# Mutations in a minibinder against a Paraclostridium tetratricopeptide repeat protein

An isoleucine on a helix near the target's N terminus lay at the heart of the modelled binding site, enclosed by side chains from a loop and a helix of the binder. The target was a tetratricopeptide repeat protein, or possibly one domain of it, from an unclassified Paraclostridium. All structures and outcomes described here were predicted computationally, and none came from a binding experiment.

Target sequence: MIQRKFMTSAIDIIEEALELNPKDVDILNLKGLLKLLKCNFDEAFESFYKSSCYDNNELAKKYVNILSSEEFNIFLSRYNHAVRFVNNELYQESIQILENIRTEEPELIEPYLLLHLIYEKLGDNEKANEYMDKLREVDKDNLLLKRYCKNS

Starting binder, 68 residues: MSEEEEKERREKEFRKLARYVVEKLPPDSPYRKLSVEEQIEIVVGALELAAELLEVRKAAEEERERRQ

Here is the predicted structure of the unmutated complex.
Amino acid sequence: MIQRKFMTSAIDIIEEALELNPKDVDILNLKGLLKLLKCNFDEAFESFYKSSCYDNNELAKKYVNILSSEEFNIFLSRYNHAVRFVNNELYQESIQILENIRTEEPELIEPYLLLHLIYEKLGDNEKANEYMDKLREVDKDNLLLKRYCKNS
Amino acid sequence: MSEEEEKERREKEFRKLARYVVEKLPPDSPYRKLSVEEQIEIVVGALELAAELLEVRKAAEEERERRQ
């Protein structure tokens, strides 16, 4: 009875609804929020910005302000460095940043996914499984998780 | 208003928003193979998860402020 946590599928549904209704403020705000939680920050900002342009609503204005703030720009720089370190296989450098981000911003999904992938690459199965379990709670149909969670 | 009454009200609003979104899906969406109720539950689940994640952030902010 309890809901399934299918964030990826929900975003797909929302984006398909927007294809037919591109100026729908309620759907734009919803997309912005879910993209933000998945750390798709450019798409989140664009969605909230469009929403604020079509209708002057408090939710869109709030997130446009947050995502354009100096505090967010500092965070974004840290986050982008961590992603760059993962892409360059500098895992220890990335772990340092991602663990701090995870503690500071526990609502964000992508740091858990990245930490899972890094610890798997490093052979630390205990930590890899810990972060996989957390991802299962929030995004069970994530394509990367499907490769690792097929037996669950 | 009690915590339980607030959660019930929020769930009703999430379900209304989810139905609103689902009604706007294209007819040829792969998600139309699911029942309408299953489509709604996917969106409701994401809304409830988002609310939970934002509450976790709020609690973490309050804890840091108490320690400073």

That isoleucine, target I13, was met by binder L25, Y31, I42 and V43. The binder's first helix lay against target I14, A17 and I27, while its second ran from target F6 and M7 past L30, L33 and L37 to an acidic loop bearing E105 and E107. A script chose the mutations, all in the binder. Each candidate was made from and compared with the incumbent, the best design up to that point, beginning with the starting binder.

## E48K/L49Q/V56L/R57Q

All of these mutations fell in the second helix. Binder E48 had touched target Q3, L49 had rested against target K5, M7 and V138, V56 had met target P106, and R57 had formed salt bridges with target E105 and E107. The calculation disfavored the candidate, and it was dropped.

Q57 lost the salt bridges and only grazed target Y63 and I66. Q49 exchanged target V138 for L37, K48 scarcely reached Q3, and L56 stayed on P106. Removing a positive charge beside the acidic loop and placing an amide among largely nonpolar neighbors were both plausible costs, though they could not be separated.

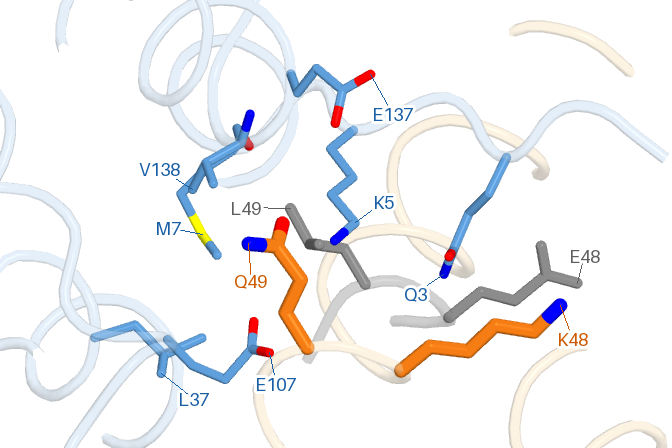
Binder L49Q and E48K near target Q3, K5, M7, L37 and V138, with old side chains in gray, new ones in orange and target residues in blue. Here and below, any dashes link polar atoms that lie close in one sampled model; a bond that most other predictions lack is treated as absent in the text.

## Y31H/I42S/L53K/R57H

Binder Y31, in the loop, had covered target S9, D12 and I13 and hydrogen-bonded to D12. In the second helix, I42 had contacted target F6, S9, A10 and I13, L53 had lain against target L37, E107 and I109, and R57 had paired with the acidic loop. This candidate was expected to be a far weaker binder and was discarded.

The model could not place it on the target with confidence, so no new contacts could be assigned. Smaller, more polar residues at 31 and 42 may have uncovered the patch around target I13, but no single mutation could be blamed.

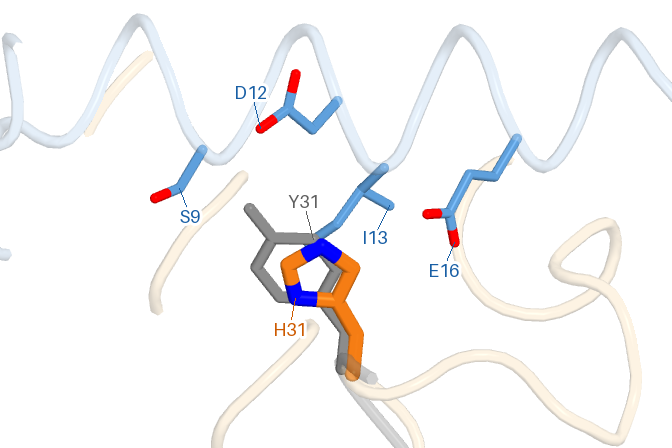
Binder Y31H beside target S9, D12, I13 and E16, with the variant laid onto the earlier design's pose.

## L53F

This mutation put an aromatic ring in place of the binder leucine that touched target L37, E107 and I109. It was disfavored by the calculation, leaving the starting binder as incumbent.

F53 reached target L36, L37, Y63 and E107, but the binder shifted. The salt bridges from binder K24 to target D24 and from binder R57 to target E107 were lost, and binder E52 came close to the like charge of E107. The ring probably needed more room than this position offered.

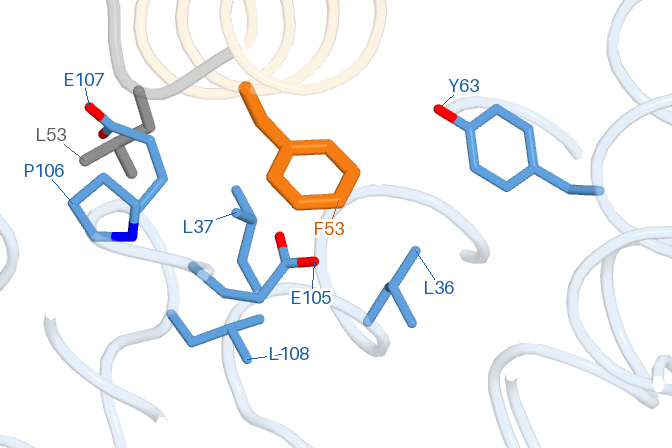
Binder L53F among target L36, L37, Y63 and E107.

## L25I

Binder L25, in the loop, had rested on target I13 and E16. Exchanging it for its isomer left predicted binding essentially unchanged, and the mutation was not kept.

I25 held both partners and added target A17. The pose moved, bringing binder L53 to target L36 and binder L54 to target Y63, while the K24 salt bridge and the contact between binder V56 and target P106 disappeared. Gains and losses may have cancelled.

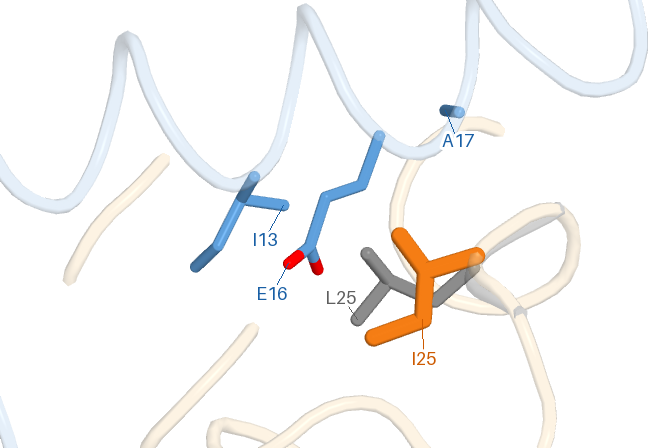
Binder L25I against target I13, E16 and A17.

## L47I

The same exchange was made in the second helix, where binder L47 touched target L30. The candidate was expected to be a stronger binder and became the incumbent.

I47 also touched only L30, so the contacts did not explain the gain. A side chain branched nearer the backbone may simply have fitted that leucine more closely.

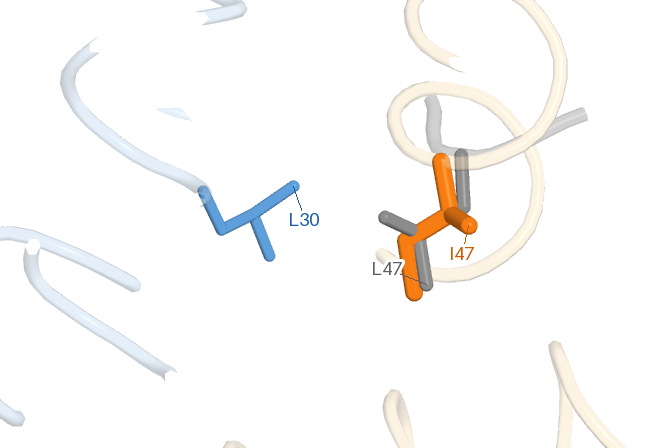
Binder L47I next to target L30.

## K24R/L49V/L54F

In the incumbent, binder K24 lay along target A17, N21 and I27 and formed a salt bridge with target D24. Binder L49 touched target M7 and V138, and L54 touched target L33 and Y63. The calculation favored the combination, which was carried forward along with L47I.

F54 spread across target L33, L36, L37 and E107, and V49 kept the partners of the leucine it replaced. R24 retained only N21, giving up the salt bridge, while binder L17 gained a contact with target L30. An aromatic ring on a cluster of leucines was an attractive explanation, although F54 was never tested alone.

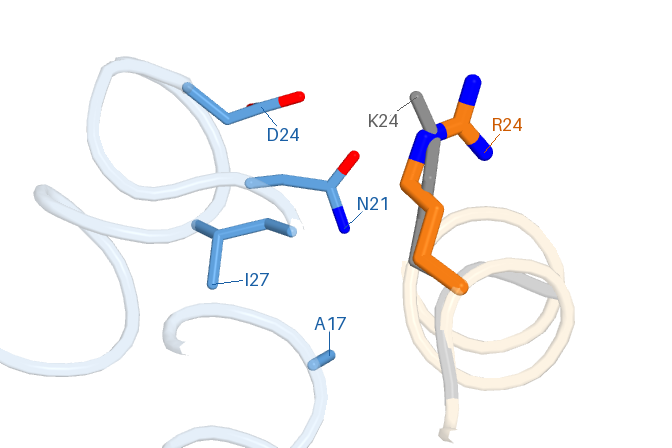
Binder K24R near target A17, N21, D24 and I27.

## Y20M/E41R/E48V/V56I

Binder Y20, in the first helix, had hydrogen-bonded to target D24 and leaned against D24 and I27. In the second helix, E41 and E48 both formed salt bridges with target R4 in the current model, and V56 touched target P106. The candidate was strongly disfavored by the calculation, so the incumbent stood.

M20 kept I27 but had no hydroxyl to offer D24. R41, V48 and I56 made no lasting contact with the target, and binder L17 left target L30. The missing hydrogen bond may have contributed, as may replacing the acids that faced R4 with a positive and a nonpolar residue.

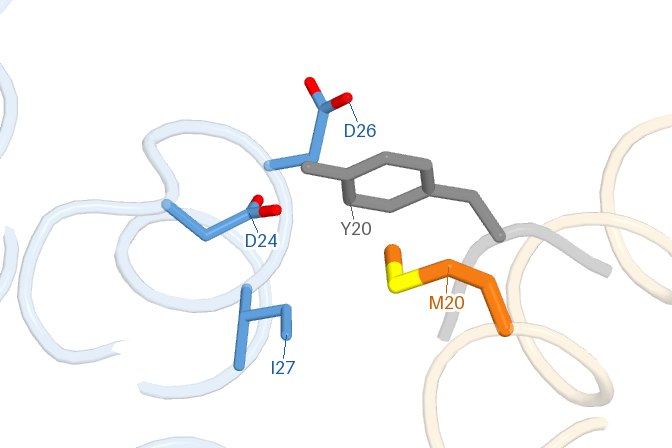
Binder Y20M near target D24, D26 and I27.

## Y20L/R24K/R64L

Here binder Y20, the partner of target D24 and I27, became leucine. R24, which touched target N21, reverted to lysine, and R64, which only brushed target E104, also became leucine. A weaker binder was expected, and the mutations were set aside.

Neither new leucine held a steady contact. K24 recovered target A17 and the salt bridge to D24, and binder E48 gained a salt bridge with target K5, yet these did not compensate. Both candidates lacking Y20 had been disfavored, suggesting that its ring and hydroxyl mattered, though other mutations accompanied the change each time.

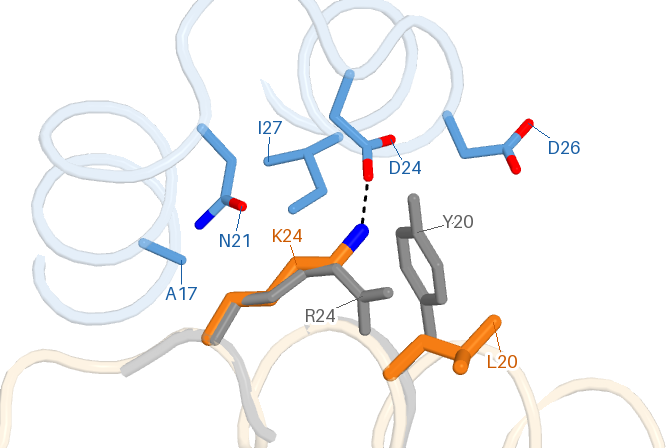
Binder R24K and Y20L near target A17, N21, D24, D26 and I27.

## L53A

Binder L53, now in contact with target L37 and E107, was shortened to alanine. The calculation had no clear preference, and the incumbent was retained.

A53 still reached both residues. Binder F54 gained target Y63, while binder R57 lost its salt bridge with target E105. Taken with L53F, this suggested that the position lay close enough to the target for a methyl group to suffice.

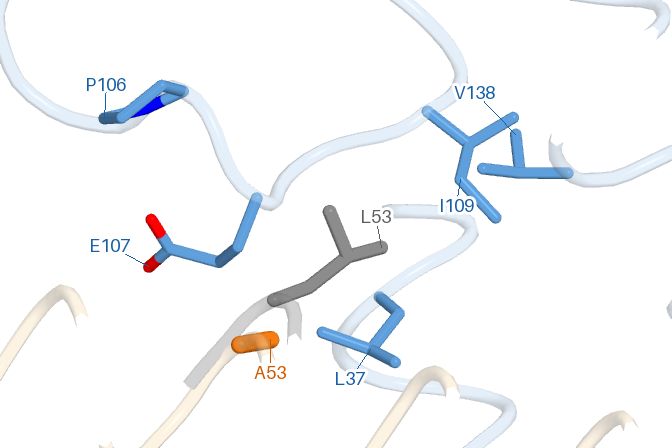
Binder L53A near target L37, P106, E107, I109 and V138.

## E48P

Proline replaced binder E48, a second-helix residue that lay against target R4 and formed a salt bridge with it. The result was expected to be a weaker binder and was not adopted.

P48 made only glancing contact with R4, and the pose shifted. Binder V49 moved from target V138 toward L37 and E107, binder L53 left target E107, and binder F54 left target L33. Proline lacks the backbone hydrogen-bond donor that a helix needs, so a distorted helix may have cost more than the lost charge.

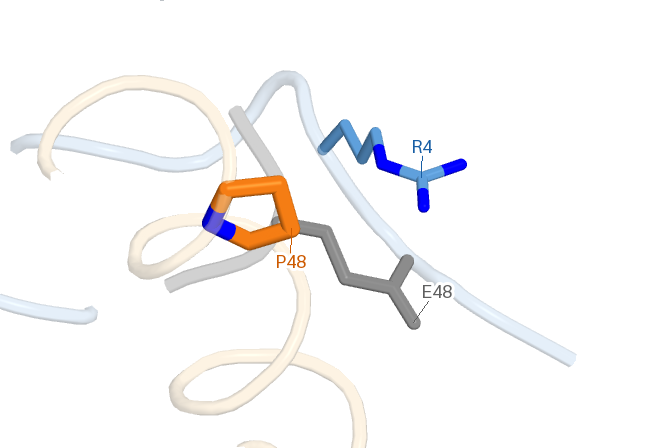
Binder E48P beside target R4.

## E41D

Binder E41, the other acid paired with target R4, was shortened by one methylene group. Predicted binding stayed about the same, and the glutamate remained.

D41 had no persistent target contact, presumably because it fell short of R4. That salt bridge therefore appeared to contribute little.

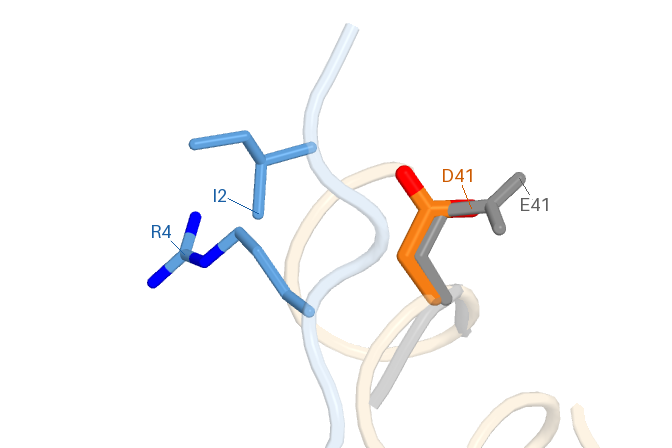
Binder E41D near target I2 and R4.

## L17F/E48Q/L53A/E63A

Binder L17, in the first helix, had touched target L30. In the second helix, E48 had paired with target R4, L53 had met target L37 and E107, and E63 had no regular partner. This set was favored by the calculation and produced a new incumbent.

F17 covered target D26 as well as L30, and binder V21 gained target I27. Q48 gave up R4 and merely brushed target K5, A53 kept L37 and E107, and A63 stayed clear of the target. Since L53A alone had been neutral, the larger ring at 17 was a plausible source of the gain, but it was not isolated. The salt bridge from position 48 was evidently dispensable in this combination.

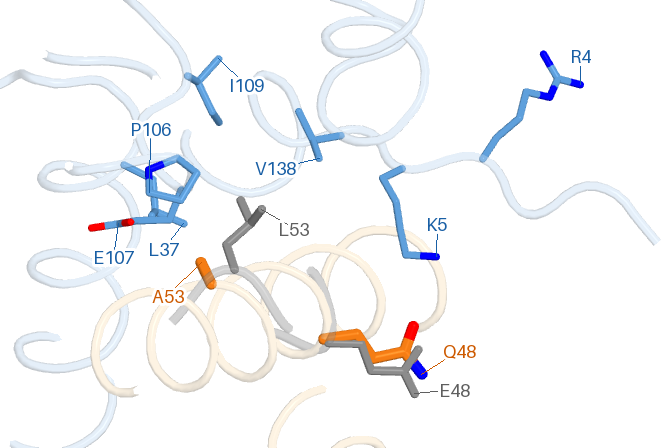
Binder L53A and E48Q near target R4, K5, L37, E107 and V138.

## A59L

Binder A59, in the second helix, had no stable contact with the target. With leucine there, the candidate was neither favored nor disfavored, and it was not carried forward.

The new side chain only skimmed target N29, L30, L33 and L59. Elsewhere, binder R24, A50 and A63 gained contacts with target A17, L33 and D26, respectively. The added contacts were perhaps too light to matter.

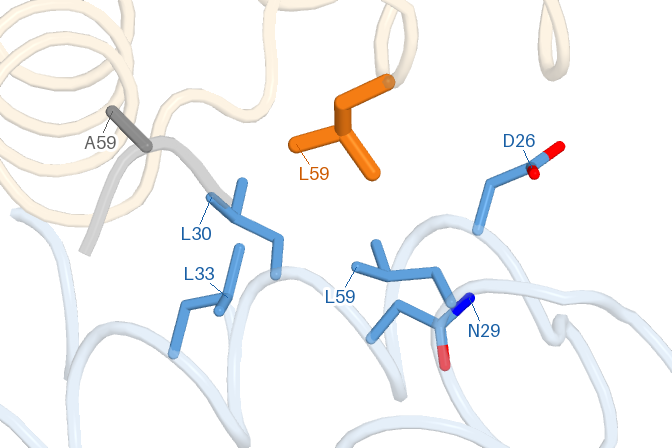
Binder A59L near target D26, N29, L30, L33 and L59, with the old binder laid onto the new pose.

## P26V/A53Y/R57K

Binder P26, in the loop, had rested on target E16 and L20. A53 had touched target L37 and E107, and R57 had formed a salt bridge with target E105. The candidate was expected to be a much weaker binder and was rejected.

V26 kept only L20, whereas Y53 and K57 preserved their predecessors' partners. Binder F54, however, lost target L36 and L37. The tyrosine may have crowded the neighboring ring off those leucines, consistent with the earlier cost of an aromatic at 53. Losing proline could also have loosened the loop.

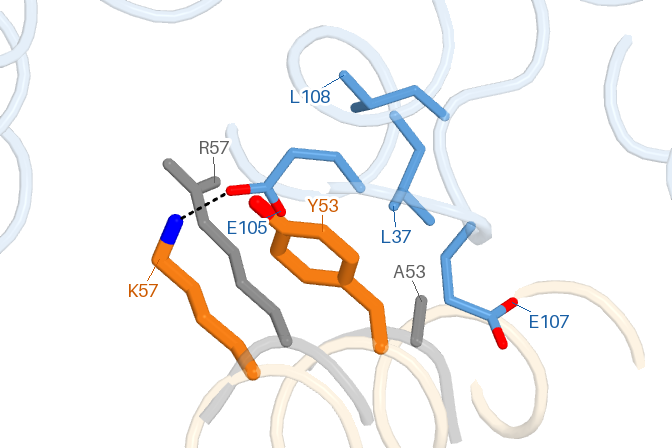
Binder A53Y and R57K near target L37, E105, E107 and L108.

## E55D

Binder E55, in the second helix, had no consistent target partner. Aspartate was expected to bind about equally well, so the incumbent did not change.

D55 came only marginally into contact with target K62 and Y63. An exchange that preserved charge at the edge of the interface probably had little to disturb.

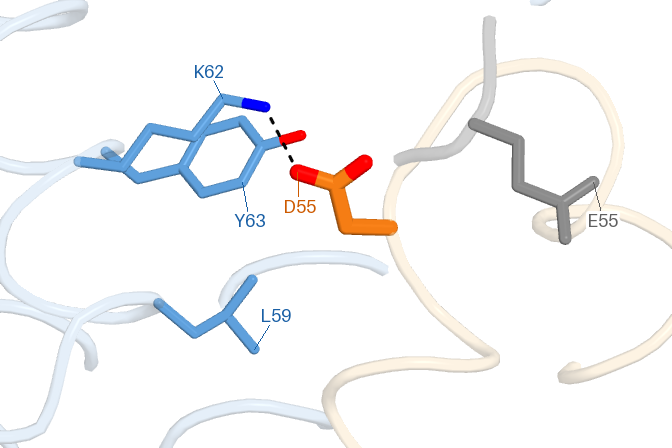
Binder E55D near target L59, K62 and Y63, with the old binder laid onto the new pose.

## R64D

This mutation reversed the charge of binder R64, which sat near the end of the second helix and just reached target E104. The calculation was indifferent to it, and arginine was kept.

D64 made no sustained contact with the target. The position seemed too peripheral for its charge to count.

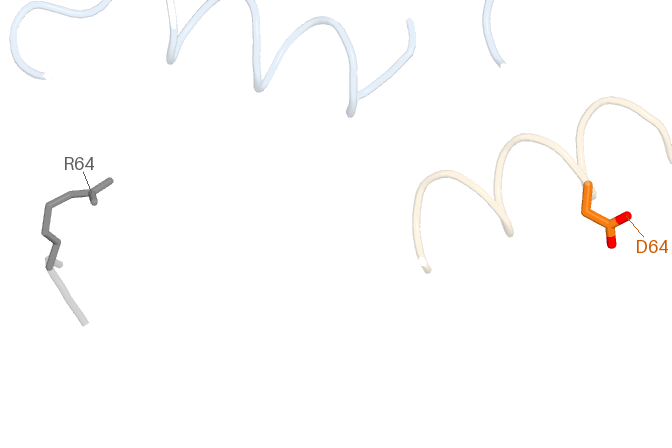
Binder R64D, with the old binder laid onto the new pose and no target residue close enough to be drawn.

## The resulting design

The best design carried L17F/K24R/L47I/E48Q/L49V/L53A/L54F/E63A. It was expected to be a far stronger binder than the starting sequence, and its interface was predicted with confidence.

Final binder: MSEEEEKERREKEFRKFARYVVERLPPDSPYRKLSVEEQIEIVVGAIQVAAEAFEVRKAAEEARERRQ

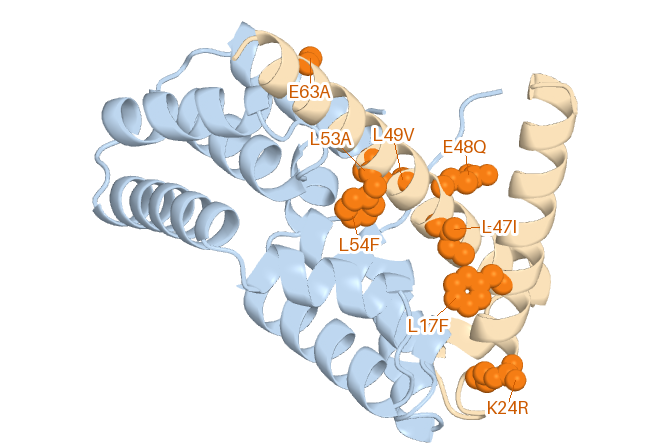
The whole final complex, with the target in pale blue, the binder in pale orange and side chains that differ from the start as orange spheres.

## What the predictions favored

The predictions favored a largely nonpolar interface with a few polar contacts. Binder L25, Y31, I42 and V43 enclosed target I13, with hydrogen bonds from Y31 to target D12 and from binder S29 to target E16. Binder P26 lay on target L20, V21 on target I14 and I27, and Y20 supplied a ring for I27 and a hydroxyl for target D24.

The target's leucines were best matched by isoleucine at binder position 47, against L30, and by phenylalanines at 17, against L30, and 54, against L33, L36 and L37. Only the isoleucine was shown to help alone. Small nonpolar residues at binder 46 and 49 covered target M7, alanine sufficed at 53, and R57 provided a positive charge for target E105.

The clearest things to avoid were an aromatic at binder position 53 and proline at 48. Replacing Y20 or P26, putting polar residues at 42 or 49, exchanging Y31 for histidine and neutralizing R57 occurred only in disfavored combinations, so each warranted caution. Salt bridges to target R4 and D24 could be given up, and the single mutations tried at binder 41, 55, 59 and 64 made little predicted difference.